Mutating a minibinder against a MORN repeat protein

The starting design is a 67-residue minibinder modelled against a MORN repeat protein from Candidatus Cloacimonadota. Both the structures and the changes in binding come from computation, not measurement.

Target: MLFIFIFSLAFGTAFAQNKSEEYLEVKTWKEPKNAVPFKELVLQDSIYLYKDKPFTGIAIERYPNGFLQRAATFVKGKQNGPMLMWYPDGSPQMSANFVNGYLQGRFLGWYNNGSVIYDLMINRGTYAGDNLFDEDASRASSEIEDREGEGPDNDQSQE

Starting design: MSKKYLVDASFKTKSGKTGTLEFEIPDSEVDNEFALYVLAFKRVVKEKGLNPKDVIISIEVTPSEED

Predicted complex (target, then binder):
Amino acid sequence: MLFIFIFSLAFGTAFAQNKSEEYLEVKTWKEPKNAVPFKELVLQDSIYLYKDKPFTGIAIERYPNGFLQRAATFVKGKQNGPMLMWYPDGSPQMSANFVNGYLQGRFLGWYNNGSVIYDLMINRGTYAGDNLFDEDASRASSEIEDREGEGPDNDQSQE
Amino acid sequence: MSKKYLVDASFKTKSGKTGTLEFEIPDSEVDNEFALYVLAFKRVVKEKGLNPKDVIISIEVTPSEED
């Protein structure tokens, strides 16, 4: 299996290569120095605040064992860009993308052993689809959302 | 309530097989947006006999309410 991947790199292995590349990108992702603990964000009027300012930056959450559980990207108080998740042993669990607070683009998930569970390209369309779930609180409970501001303190773990 | 999500899915496999599928997911079957998309993926995979390693499924979801 691994050897087929090596030979096929230059060809139609985009599916296998993309999933393997995405997996490795999550596995080797480096936490920025200015990452902010997610628990220090406050959701107010659908905008995540950090120290009373709309958050721009990366928020993280850790397992009790100190490994990363979740990392999410915010712009001006809304989730925008990648969201990554890991299993407690540090193996990749999920890679998702957000635009203006909503899932949009590639959404890829793995079992703990690295096998793919799902691989989606999410398109919200041009219809009035902004209200897939009516409640911002419902979305906030299932995903990291934002506060903007350069994140001064990334030391606070939820452990 | 009778809130539903209309799913329009299309796929292309590693071997070049393509297809489409349209279906509905009741809001009562999912607790959040992540669960919605994962359930939609699984239904397409099952209905079309696909392997997740060999496919990317493009989906568009539209909320629909009882009128």
């Amino acid at each position: 299996m691994l050897f087929i991947f090596i030979f096929s790199l230059a060809f139609g292995t985009a599916f296998a290569q993309n999933k393997s590349e995405e997996y490795l990108e999550v596995k080797t992702w480096k936490e920025p120095k200015n990452a902010v603990p997610f628990k220090e964000l406050v959701l107010q009027d659908s905008i995540y605040l950090y120290k009373d300012k709309p958050f721009t930056g990366i928020a993280i959450e850790r397992y009790p064992n100190g490994f990363l559980q979740r990392a999410a990207t915010f712009v001006k108080g809304k989730q925008n860009g990648p969201m990554l998740m890991w299993y407690p042993d540090g193996s990749p669990q999920m890679s998702a993308n957000f635009v203006n607070g909503y899932l949009q683009g590639r959404f890829l998930g793995w079992y703990n052993n690295g096998s793919v569970i799902y691989d989606l390209m999410i398109n919200r369309g041009t219809y009035a689809g902004d209200n897939l779930f009516d409640e911002d609180a419902s979305r906030a409970s299932s995903e990291i959302e934002d506060r903007e501001g350069e994140g001064p303190d990334n030391d606070q773990s939820q452990e | 309530m009778s809130k539903k999500y209309l799913v329009d899915a299309s796929f292309k496999t590693k071997s070049g097989k393509t297809g489409t599928l349209e279906f509905e997911i009741p809001d009562s079957e999912v607790d959040n947006e992540f669960a919605l998309y994962v359930l939609a993926f699984k239904r397409v995979v099952k209905e079309k006999g696909l392997n997740p390693k060999d496919v990317i499924i493009s989906i568009e979801v539209t909320p629909s309410e009882e009128d």

The binder's first helix lays Glu33, Phe34, Tyr37, Val38 and Phe41 on a largely hydrophobic target surface. Its third strand pairs, through the backbone of Ile57 and Ile59, with target Asp119, Met121 and Asn123. Every mutation is in the binder, and each mutant is built from and compared with the incumbent, the best design so far.

In E33T/F41M/I56E, helix residue Glu33 starts out salt-bridged to target Arg124, Phe41 rests on target Tyr118, Asp119 and Leu120, and Ile56 meets target Phe15 and Asp119. Would this mutant bind less well than the incumbent?

Prediction: Yes, far less well, with no reliable bound arrangement. Losing the salt bridge, losing the ring and placing an acid near target Asp119 could each contribute.

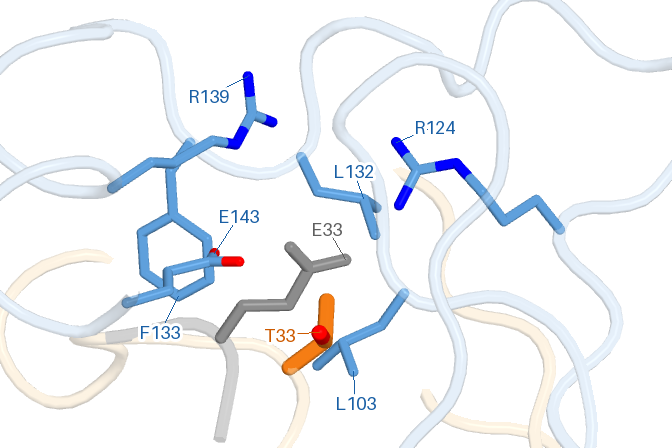
E33T overlaid on the earlier pose near target Leu103, Arg124 and Phe133, with the old side chain gray, the new one orange and target residues blue. Here and below, any dashes link polar atoms that lie close in one sampled model; the discussion ignores those that don't recur across predictions.

Loop residue Asp27 grazes target Phe133, Glu33 lies against target Leu103, Leu132 and Phe133, and Pro63 contacts target Leu132. Is D27L/E33W/P63R an upgrade?

Prediction: No, a large downgrade, and its placement is uncertain. Tryptophan cannot keep the salt bridge, though the other mutations may share the blame.

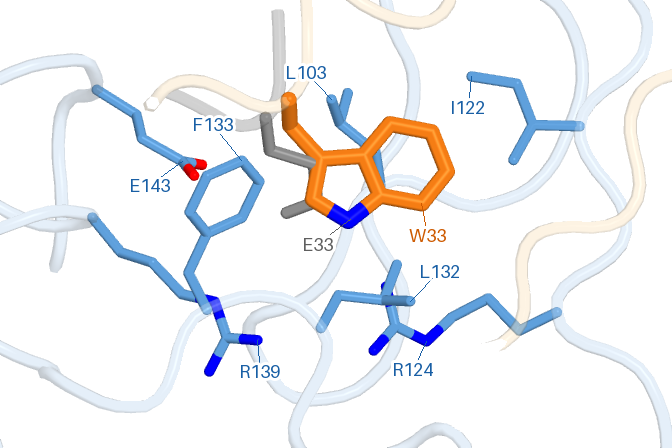
E33W overlaid on the earlier pose near target Leu103, Arg124 and Phe133.

F41Y adds a hydroxyl to the ring lying on target Tyr118, Asp119 and Leu120. Does the mutant gain or lose affinity?

Prediction: It loses a great deal. Tyr41 keeps those neighbours and hydrogen-bonds to the backbone of target Asp119, while binder Ile56 loses touch with that residue. The new bond may not repay the cost of accommodating a polar group.

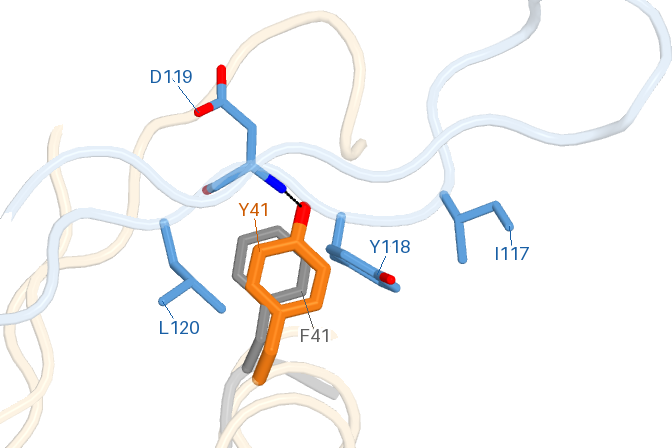
F41Y beside target Tyr118, Asp119 and Leu120.

I57V shortens a strand residue whose backbone pairs with target Asp119 and Met121. What happens to binding?

Prediction: It likely goes up, making this the incumbent. Val57 keeps the pairing and now contacts target Leu120, although binder Glu60 leaves target Gly125. The smaller side chain may let the strands settle together better.

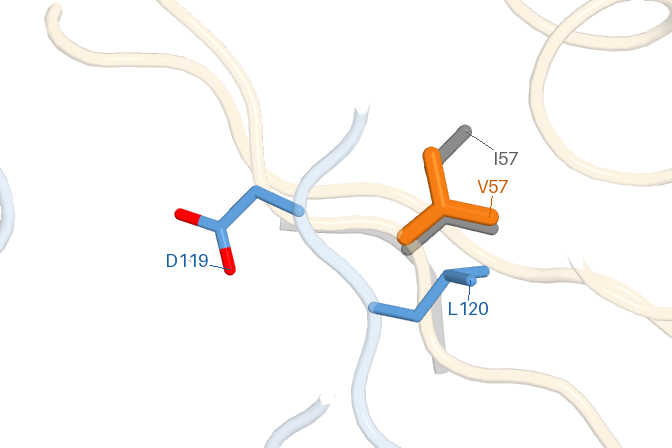
I57V beside target Asp119 and Leu120.

Loop residue Asn32 brushes target Phe133, Ala140 and Ile144, while Val61 and Pro63 rest on target Leu132. On a budget that covers only improved binders, does N32Q/V61A/P63L qualify?

Prediction: It doesn't; binding drops sharply and no convincing complex forms. Alanine may cover target Leu132 poorly, but the mutations' effects cannot be separated.

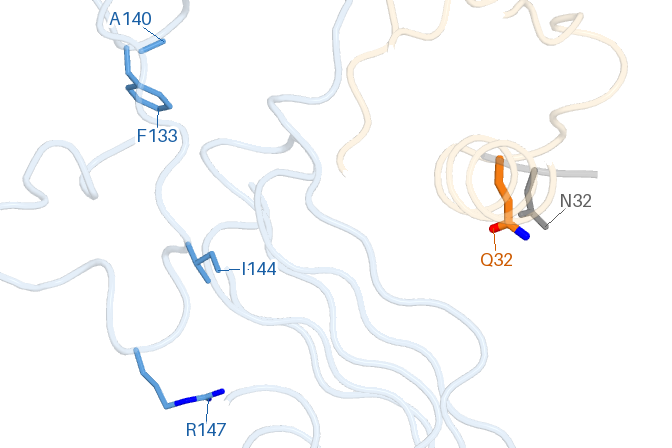
N32Q near target Phe133, Ala140 and Ile144.

Val38 sits in the helix against target Phe107 and Tyr118. Is V38M an upgrade or a downgrade?

Prediction: A downgrade. Met38 reaches the same aromatic residues, but the binder shifts position, suggesting that a long, flexible side chain fits awkwardly here.

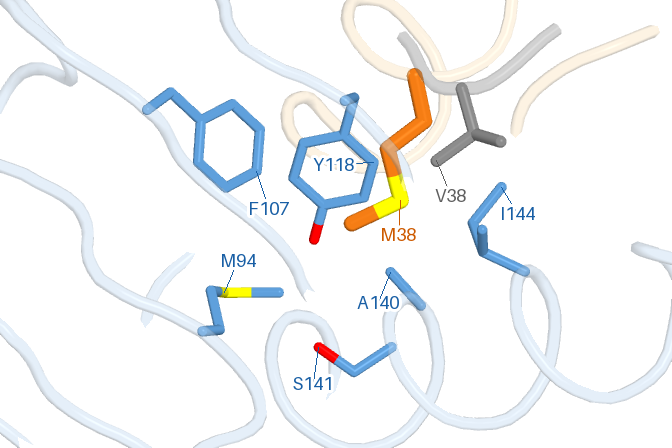
V38M near target Met94, Phe107 and Tyr118.

E33D/F34L/P52W shortens the partner of target Arg124, removes a ring nestled among target Met83, Met94, Phe98, Leu103 and Phe107, and replaces a loop proline touching target Val116. Would it bind less well than the incumbent?

Prediction: Yes, much less well, with no dependable pose. Aspartate may fall short of the arginine and leucine may underfill the pocket, but neither is tested alone.

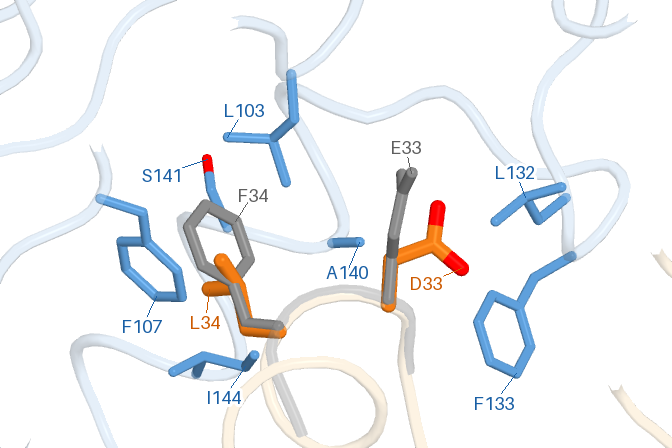
F34L and E33D overlaid on the earlier pose near target Leu103, Phe107 and Phe133.

F41L puts an aliphatic side chain where the ring meets target Tyr118, Asp119 and Leu120. Is it an upgrade?

Prediction: No, a severe downgrade that leaves the docking uncertain. Taken with the tyrosine result, this suggests the site needs phenylalanine's flat, nonpolar shape.

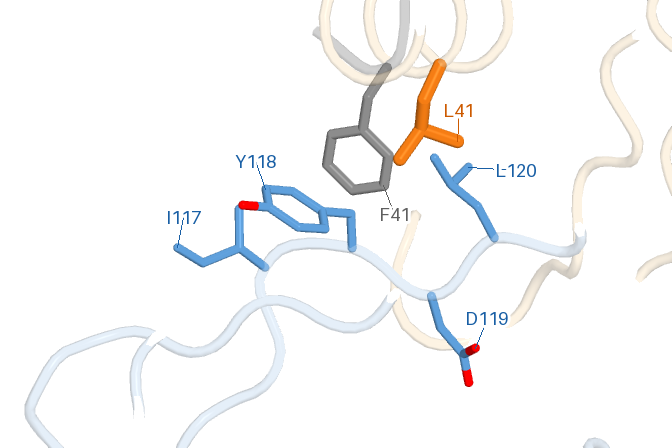
F41L near target Tyr118, Asp119 and Leu120.

Thr13, on the first strand, only skims target Phe15. Does T13Y gain or lose affinity?

Prediction: Neither; affinity is about unchanged, and the incumbent stays. Tyr13 finds no lasting partner, and binder Thr62 loses target Tyr127. Position 13 probably lies outside the working interface.

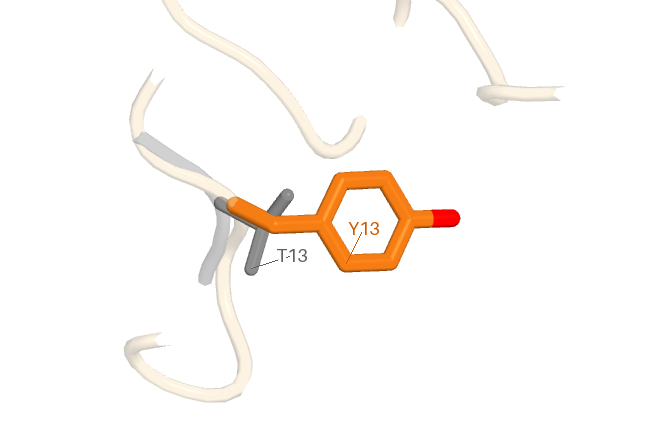
T13Y, with no target residue close enough to draw.

Loop residue Asp31 lightly touches target Phe133, Glu33 pairs with target Arg124, and Glu60 grazes target Asn123 and Gly125. What happens to binding in D31W/E33R/E60K?

Prediction: It likely falls steeply, and no clear binding mode emerges. Arg33 could repel target Arg124, although removing all these acids at once obscures the cause.

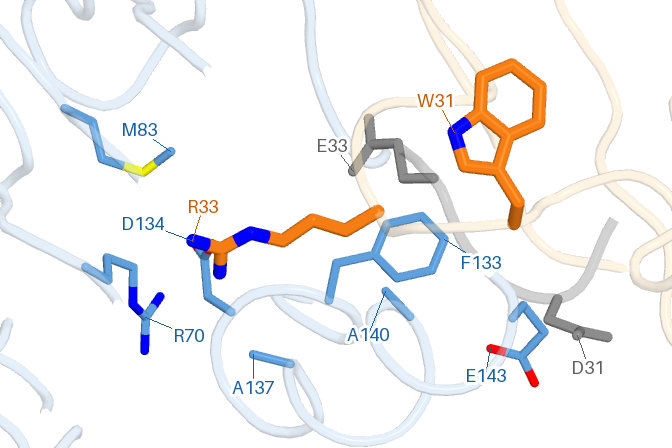
E33R and D31W near target Met83, Phe133 and Asp134.

K14D reverses the charge of a loop residue lying against target Phe15. Does it earn a place in a budget reserved for better binders?

Prediction: It does; binding goes up, and it joins I57V in the incumbent. Asp14 makes no stable target contact, and binder Ile56 also lets go of target Phe15. The contacts do not explain the gain.

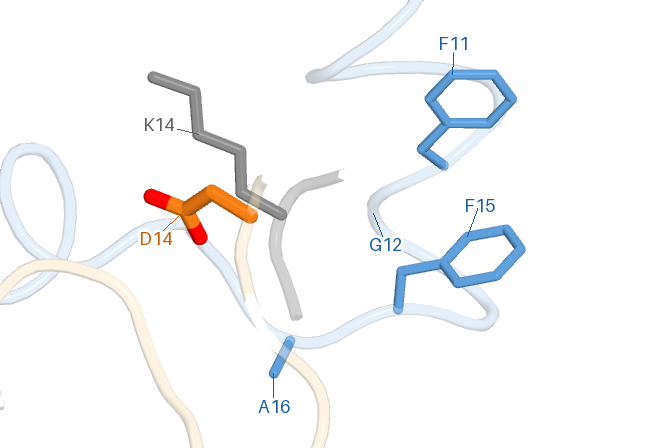
K14D near target Phe11, Phe15 and Ala16.

Phe34 fills the target's hydrophobic pocket, Pro52 touches target Val116, and neighbouring Lys53 brushes target Lys19, Ser115 and Val116. Is F34W/P52L/K53M an upgrade or a downgrade?

Prediction: A large downgrade. Leu52 and Met53 both contact target Val116. Trp34 keeps target Met94, Leu103 and Phe107 but trades Met83 and Phe98 for Ala137 and Ser141, and binder Val38 loses target Phe107. The larger ring may seat badly, though the loop changes could matter too.

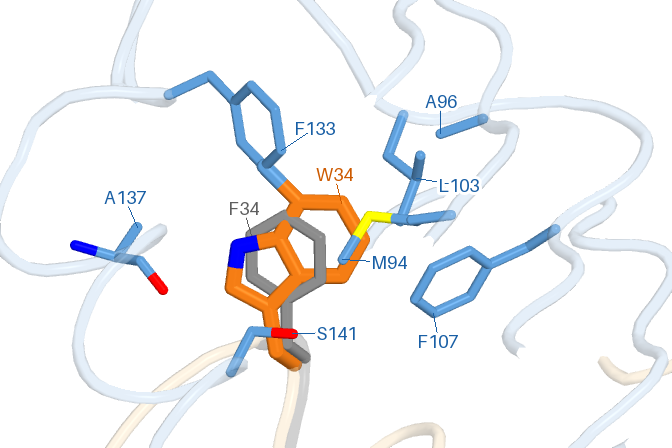
F34W near target Met94, Leu103 and Phe107, with the old binder overlaid on the new pose.

Lys53 lies loosely by target Val116, while strand residues Glu60 and Val61 touch target Gly125 and Leu132, respectively. Would K53E/E60D/V61I bind less well than the incumbent?

Prediction: No, about as well, so it is not kept. Glu53 hydrogen-bonds to the backbone of target Val116, Ile61's backbone bonds to target Thr126, and Asp60 grazes target Arg124. Binder Lys3 and Thr62 lose contacts with target Leu132 and Tyr127, so gains and losses may cancel.

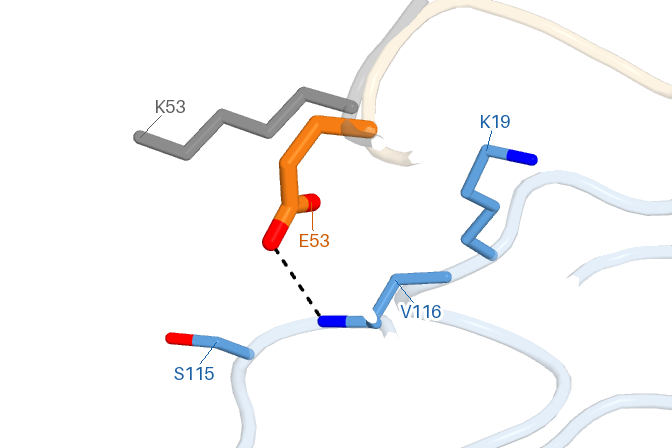
K53E near target Lys19, Ser115 and Val116.

Asn32 skims target Phe133, helix residue Tyr37 covers target Leu103, Phe107 and Ile122, and Ile56 meets target Asp119. Is N32P/Y37K/I56M an upgrade?

Prediction: No, a major downgrade without a trustworthy pose. Putting a charge in place of a ring on a hydrophobic patch is a plausible but unisolated cause.

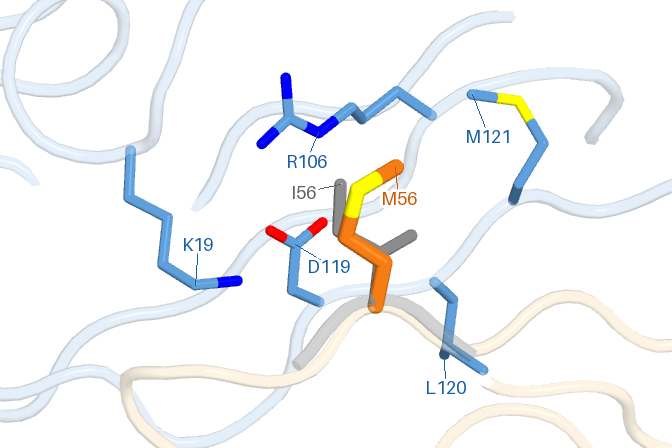
I56M overlaid on the earlier pose near target Arg106, Asp119 and Met121.

Tyr5, on the first strand, contacts target Phe133, Val38 meets target Phe107 and Tyr118, and Ile59 lies on target Leu120 within the strand pairing. Does Y5F/V38I/I59V gain or lose affinity?

Prediction: It gains, becoming the incumbent. Phe5 and Ile38 keep their partners, and Val59 adds target Ile122 while preserving the pairing, though binder Lys3 loses its hydrogen bond to target Leu132. These conservative swaps may refine the fit, but none can be credited individually.

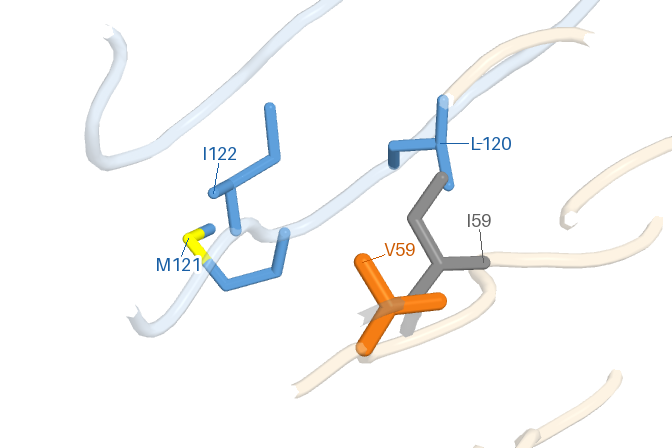
I59V beside target Leu120, Met121 and Ile122.

Asn32, just before the helix, makes only glancing contact with target Phe133, Arg139 and Ala140. What happens to binding with N32I?

Prediction: It likely plummets, and the binder has no well-defined position. Such light contacts do not explain this. Asparagine often caps a helix, so it may be supporting the binder's own shape.

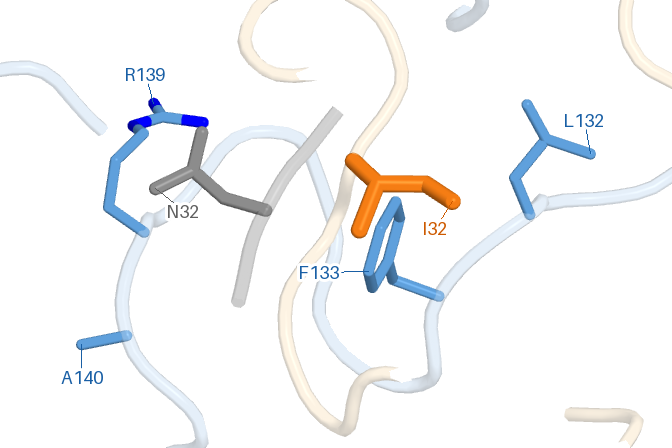
N32I overlaid on the earlier pose near target Phe133, Arg139 and Ala140.

The best design carries Y5F/K14D/V38I/I57V/I59V. It has a confidently modelled interface and is predicted to bind far better than the start.

Final design: MSKKFLVDASFKTDSGKTGTLEFEIPDSEVDNEFALYILAFKRVVKEKGLNPKDVIVSVEVTPSEED

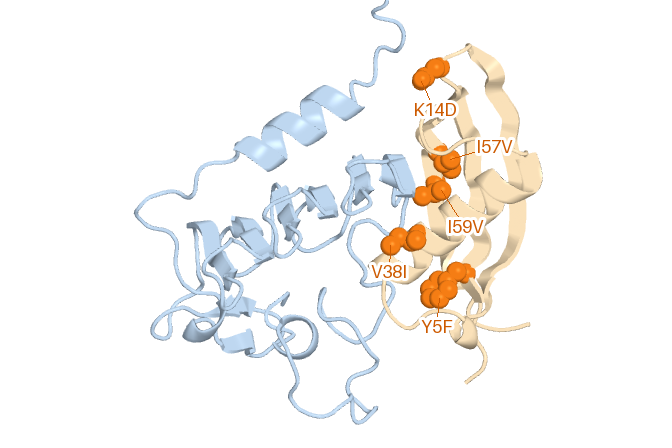
The final complex, with the target pale blue, the binder pale orange and side chains that differ from the start as orange spheres.

The predictions favor a binder that pairs a strand with target Asp119 through Asn123, using valine at 57 and perhaps 59, and presents a closely fitted hydrophobic helix. That helix is predicted to do best with phenylalanine at 41 and a branched valine or isoleucine at 38. The predictions also favor keeping Phe34 in the pocket, Tyr37 over target Leu103 and Phe107, and Glu33 opposite target Arg124, although these were changed only in combinations. Away from that core, they favor Asn32 and Asp14. The predictions argue against tyrosine or leucine at 41, methionine at 38 and isoleucine at 32, and an extra hydrogen bond does not by itself improve predicted binding.